# Designing a nanobody against an antibiotic biosynthesis monooxygenase

This site on the antibiotic biosynthesis monooxygenase of an uncultured delta proteobacterium posed two chemical problems at once. One part was a helical surface rich in small residues such as alanine, threonine and proline. The other was a strand that offered backbone hydrogen bonds amid charged and aliphatic side chains. A single nanobody had to complement both.

Target sequence: MLAVSVLIEVYPEFIEQFMKAALRHANNTCAKEEGCLGFAVHRHENDPNRFFFYETYRSRKDFDDVHKVAPYLAEYNTLTAPWTKSKEILVWDGVSPDQKT

Starting nanobody: QVQLVESGGGSVQAGGSLRLSCAASGYTSSISTLGWFRQAPGKEREGVAALFLSVGSTYYADSVKGRFTVSLDNAKNTVYLQMNSLKPEDTALYYCAAEVERRRGYRGVIYEYYWGQGTQVTVSA

Residues are numbered sequentially along each chain, not by an antibody scheme. All structures and outcomes were a model's predictions about binding, and none was measured.

At the start, the binder covered the helical surface with framework residues Phe37, Arg45 and Trp115 and CDR2 residues Phe52, Val55 and Tyr59. Its CDR3 ran along the strand, where Val109 and Tyr111 formed backbone hydrogen bonds with target Ile89 and Lys87, respectively. Each step edited the running best, initially this design, and was compared with it.

## Step 1: Y59Q

With Y59Q in CDR2, the design ranked far lower. Binder Tyr59 had rested against target Ala74, Glu75 and Thr78, whereas the glutamine variant could not be placed reliably on the target. Glutamine can still form hydrogen bonds, so the likelier loss was the broad ring covering the helix.

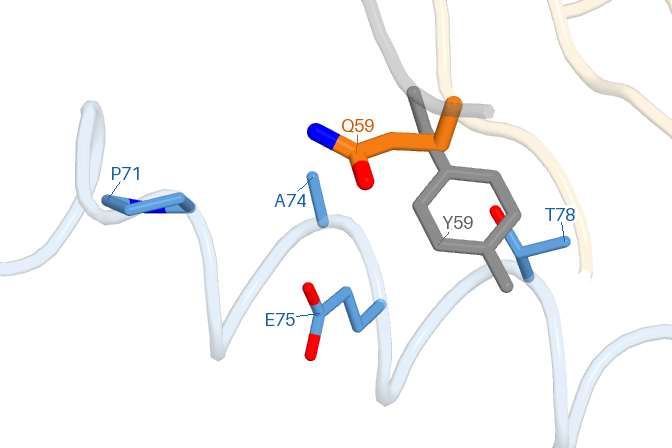
Y59Q, with the old side chain in gray, the new one in orange and target Pro71, Ala74, Glu75 and Thr78 in blue. In every panel, a dashed line is a polar contact in that particular model; the text counts only contacts that most of the models share.

## Step 2: F52V

F52V, also in CDR2, ranked far lower. The binder's phenylalanine had lain against target Ala74 and Asn77, and with valine no dependable binding arrangement emerged. Valine is hydrophobic but short and branched, so it probably could not reach the surface that the ring had covered.

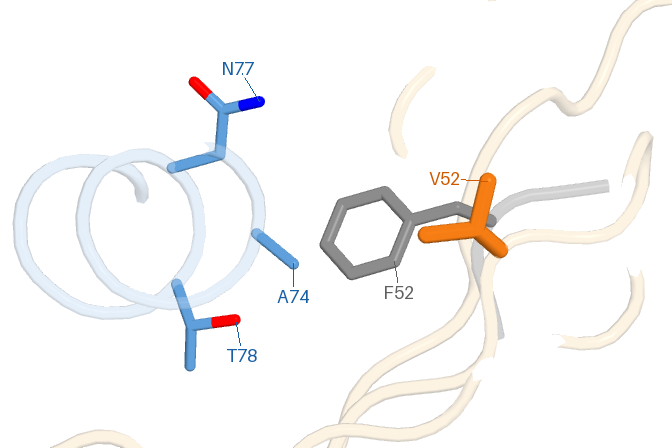
F52V beside target Ala74, Asn77 and Thr78.

## Step 3: Y59K

Y59K sent the design far lower in the ranking. Tyrosine's contacts with target Ala74, Glu75 and Thr78 gave way to an uncertain complex. Lysine could in principle pair with Glu75, but this result and the glutamine one suggested that the patch needed a flat packing surface more than a flexible polar chain.

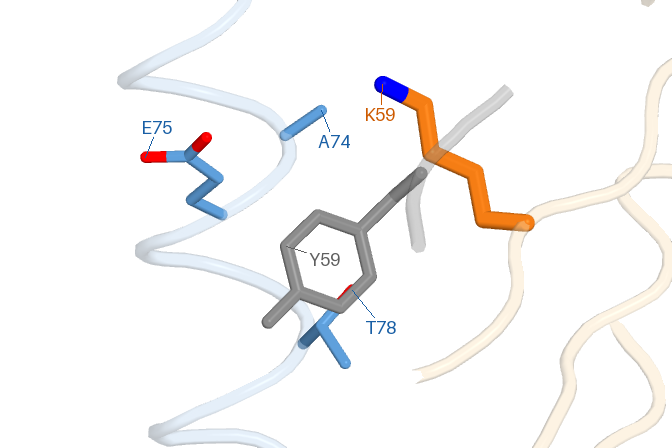
Y59K beside target Ala74, Glu75 and Thr78.

## Step 4: G108Y

The CDR3 edit G108Y ranked far lower. Binder Gly108 had only grazed target Glu88, Ile89 and Leu90, and with tyrosine there the nanobody's placement became unclear. A large ring may have crowded the strand or distorted the loop just ahead of its backbone pairing.

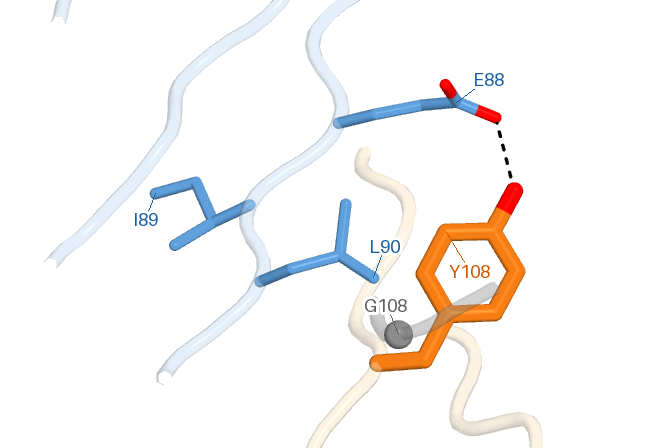
G108Y near target Glu88, Ile89 and Leu90.

## Step 5: Y113L

Y113L, further along CDR3, also ranked far lower. Binder Tyr113 had leaned on target Thr84, while the leucine variant yielded no trustworthy geometry. Hydrophobicity alone apparently could not stand in for the shape or hydroxyl of tyrosine.

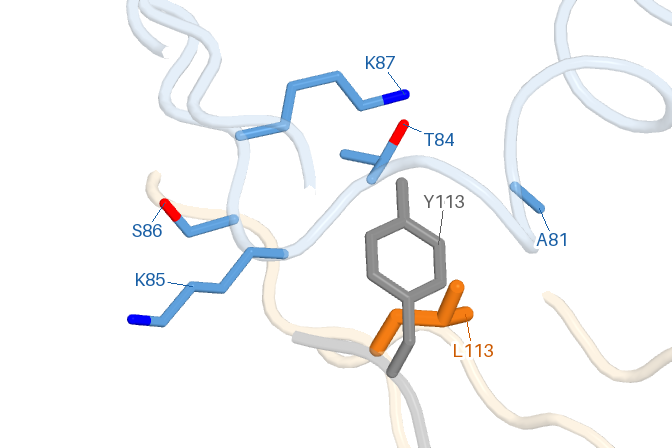
Y113L with target Ala81 and Thr84 through Lys87.

## Step 6: Y111L

Y111L ranked higher and became the running best. Like the tyrosine, binder Leu111 lay against target Lys87 and made a backbone hydrogen bond to it. The contact with target Ile89 was lost, as was the salt bridge from binder Glu99 to Lys87. These losses did not explain the gain, but they showed that the ring and the salt bridge were dispensable in the model.

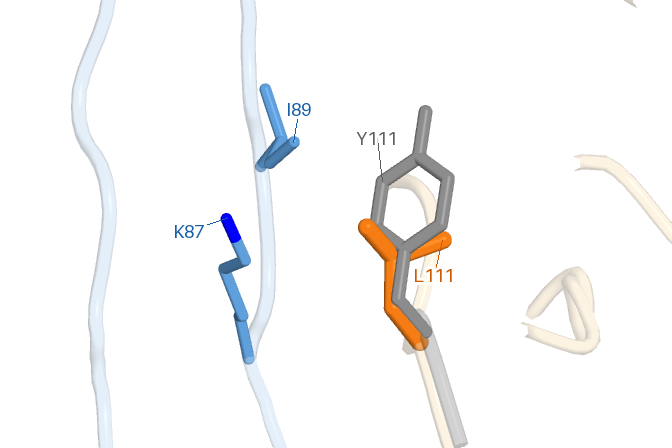
Y111L beside target Lys87 and Ile89.

## Step 7: V109I

Adding V109I left the ranking about level, and the edit was not kept. Either residue made the backbone hydrogen bond with target Ile89, although binder Val55 lost its contact with target Lys68 in the variant. A position acting mainly through its backbone could plausibly accept either beta-branched side chain.

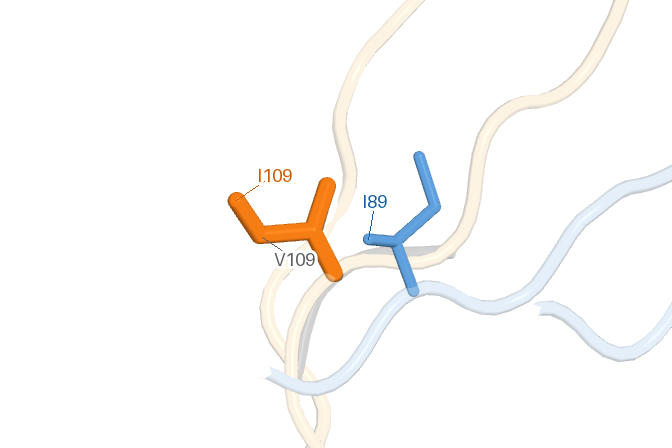
V109I beside target Ile89.

## Step 8: E112H

The design carrying E112H ranked far lower. Neither binder Glu112 nor the histidine held a persistent contact with the target, so the contacts offered no explanation. The glutamate may have supported the conformation or charge balance of CDR3.

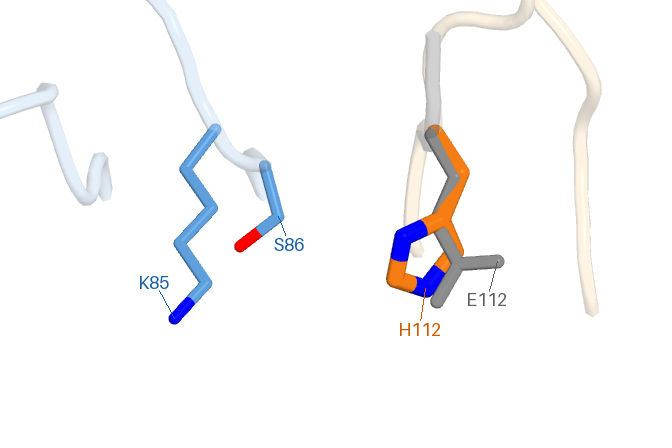
E112H with target Lys85 and Ser86.

## Step 9: Y106F

Y106F ranked about the same and was set aside. Binder Tyr106 had made no lasting target contact, and phenylalanine only brushed target Leu90. Elsewhere, binder Arg45 gained contact with target Pro82, while binder Tyr113 lost the one it had by then with target Ala81. The hydroxyl seemed to matter little in this background.

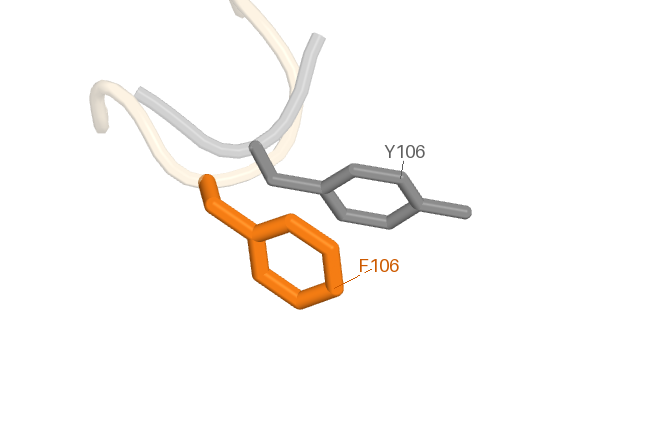
Y106F, with no target residue close enough to be drawn.

## Step 10: Y113H

Y113H ranked far lower. Histidine preserved the binder's contacts with target Ala81 and Thr84 and even added a hydrogen bond to the Thr84 backbone. The contacts therefore did not account for the drop, though a smaller, more polar ring may have paid more to shed water than the new bond returned.

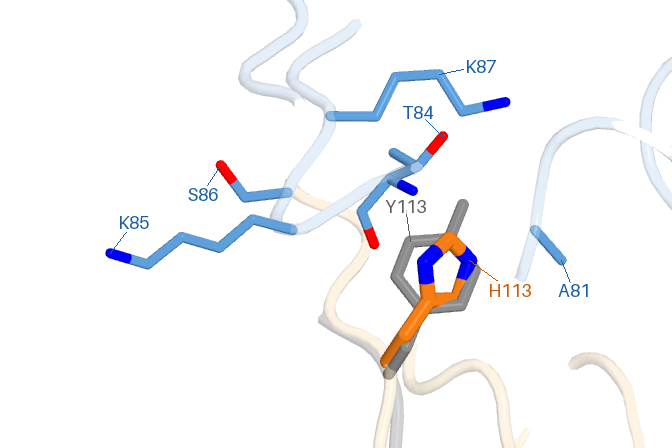
Y113H with target Ala81 and Thr84 through Lys87.

## Step 11: Y113N

With Y113N, the design again ranked far lower. Where binder Tyr113 had sat against target Ala81 and Thr84, asparagine only skimmed them. Its short polar amide was probably a poor partner for their methyl groups.

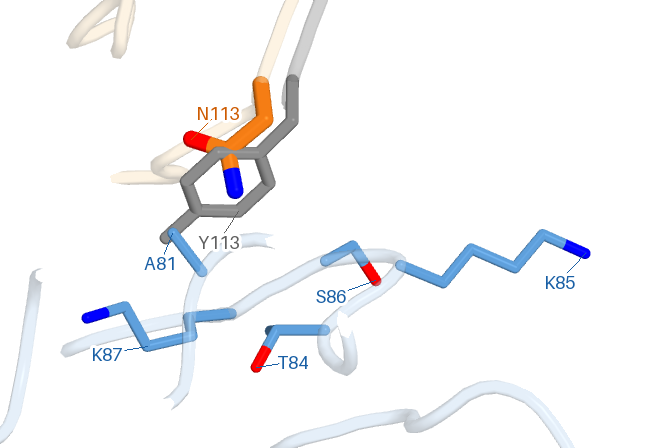
Y113N with target Ala81 and Thr84 through Lys87.

## Step 12: Y113A

Y113A ranked lower, though less severely than the earlier replacements there. Alanine gave up the contacts with target Ala81 and Thr84, but binder Arg45 settled against target Pro82 and binder Glu99 regained its salt bridge with target Lys87. These gains may have softened the loss, and an empty space may have cost less than an ill-suited side chain.

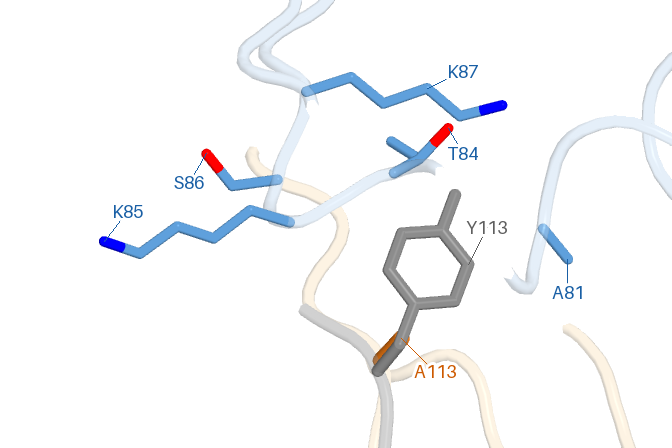
Y113A with target Ala81 and Thr84 through Lys87.

## Step 13: R107G

R107G ranked higher and joined Y111L in the running best. Both arginine and glycine made only glancing contact with target Leu90. The difference appeared next door, where binder Tyr106 now lay against target Glu88 and Leu90 and hydrogen-bonded to Glu88. Glycine permits backbone angles that other residues disfavor, so it may have let the loop settle closer to the strand.

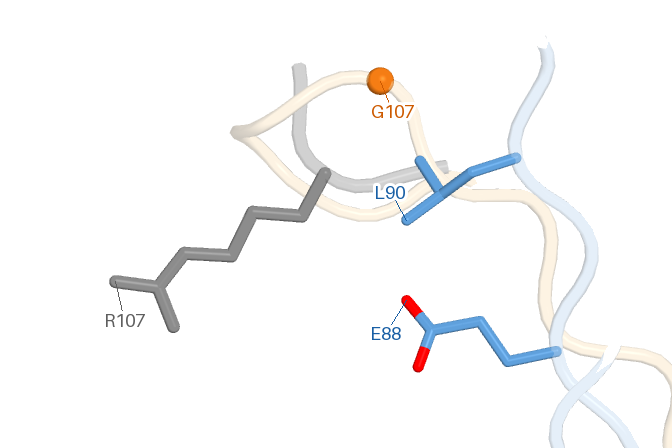
R107G near target Glu88 and Leu90.

## Step 14: R104G

R104G moved the design higher again and was carried forward with Y111L+R107G. Binder position 104 stayed at the fringe of target Glu88, with which the arginine had formed no salt bridge. The backbone of binder Gly105 now hydrogen-bonded to Glu88, while Tyr106 lost the contacts it had just gained. The more flexible loop apparently met the carboxylate better with a backbone amide.

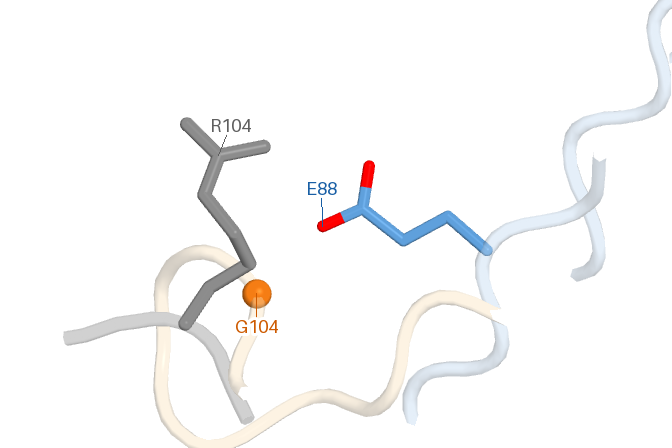
R104G near target Glu88.

## Step 15: Y113D

Y113D ranked far lower. Tyrosine's close fit against target Ala81 and Thr84 dwindled to faint contacts with those residues and Lys85. Binder Leu111 gained contact with target Ile89, but this did not compensate. A short, strongly hydrated carboxylate probably suited the patch poorly, despite the nearby lysine.

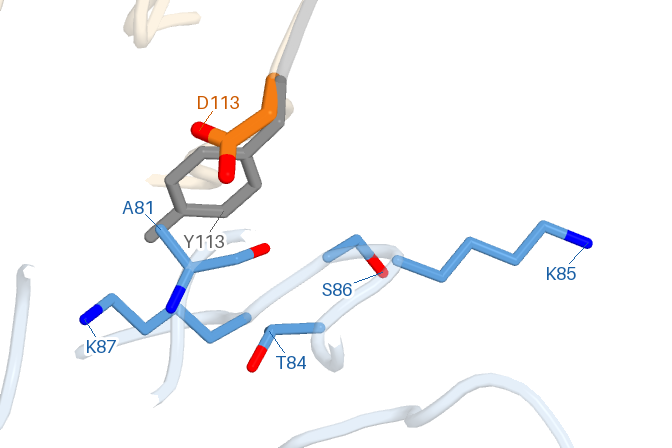
Y113D with target Ala81 and Thr84 through Lys87.

## Step 16: G108S

The ranking was essentially unchanged by G108S, so glycine stayed. Binder Gly108 had lightly touched target Ile89 and Leu90, whereas serine nestled against Glu88 and Leu90 and hydrogen-bonded to Glu88. Binder Gly105 lost its own bond to Glu88, suggesting an even trade. Taken with the earlier tyrosine result, this pointed to room for only a small side chain.

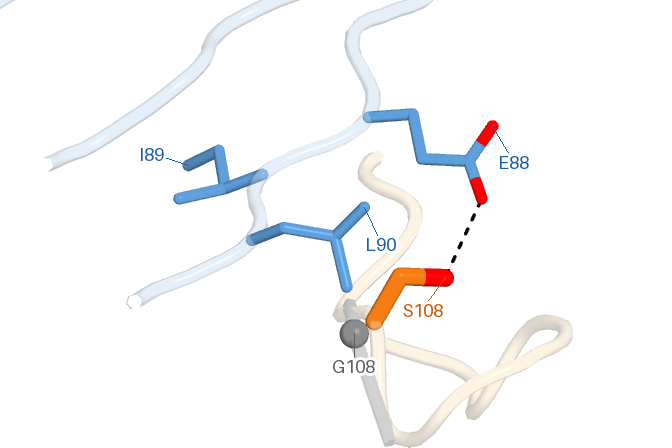
G108S beside target Glu88, Ile89 and Leu90.

## Step 17: G104D

G104D ranked lower and was discarded. Binder Gly104 had scarcely met target Glu88, but aspartate put a negative charge close to it, and the hydrogen bond from binder Gly105 disappeared. Repulsion was a likely cause. Since glycine also outranked positively charged arginine here, small size or backbone freedom probably mattered as well.

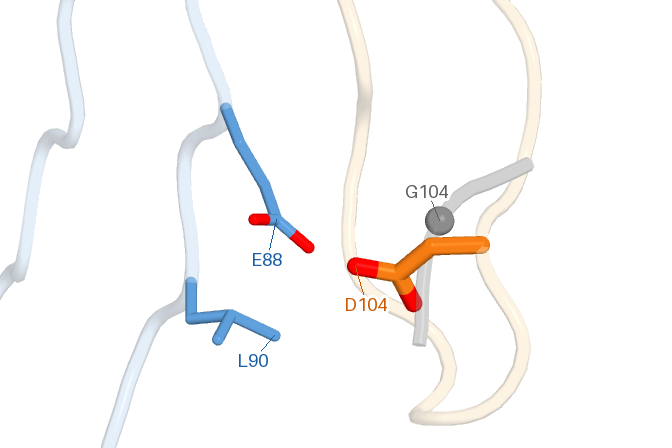
G104D near target Glu88 and Leu90.

## The final design: R104G+R107G+Y111L

The best design overall carried R104G+R107G+Y111L, all in CDR3. It ranked far higher than the start, and its interface was predicted with confidence.

Final sequence: QVQLVESGGGSVQAGGSLRLSCAASGYTSSISTLGWFRQAPGKEREGVAALFLSVGSTYYADSVKGRFTVSLDNAKNTVYLQMNSLKPEDTALYYCAAEVERRGGYGGVILEYYWGQGTQVTVSA

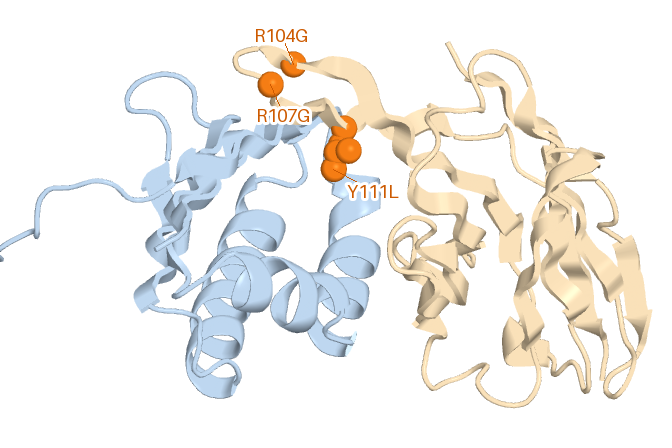
The final complex, with the target in pale blue, the binder in pale orange and the R104G+R107G+Y111L positions as orange spheres.

## What this target wants from a binder

On the helical surface, the predictions favored aromatic cover. Binder Phe52 lay on target Ala74 and Asn77, Tyr59 on target Ala74, Glu75 and Thr78, and Tyr113 on target Ala81 and the adjoining loop residue Thr84. Every replacement tried at these positions ranked lower. Binder Phe37, Val55 and Trp115 completed the nonpolar cover, although they were never varied.

Along the strand, the predictions favored backbone hydrogen bonds, from binder positions 109 and 111 to target Ile89 and Lys87. Valine or isoleucine served at 109, leucine outranked tyrosine at 111, and Ile110 between them rested on target Glu88. In the preceding stretch of the binder, glycine was preferred at 104 and 107, probably helping the Gly105 backbone reach Glu88, and glycine or serine fitted at 108.

The predictions argued against removing the binder's rings at 52, 59 or 113, adding bulk at 108, placing a negative charge at 104 beside target Glu88, or replacing binder Glu112 with histidine, even though that residue had no lasting partner on the target.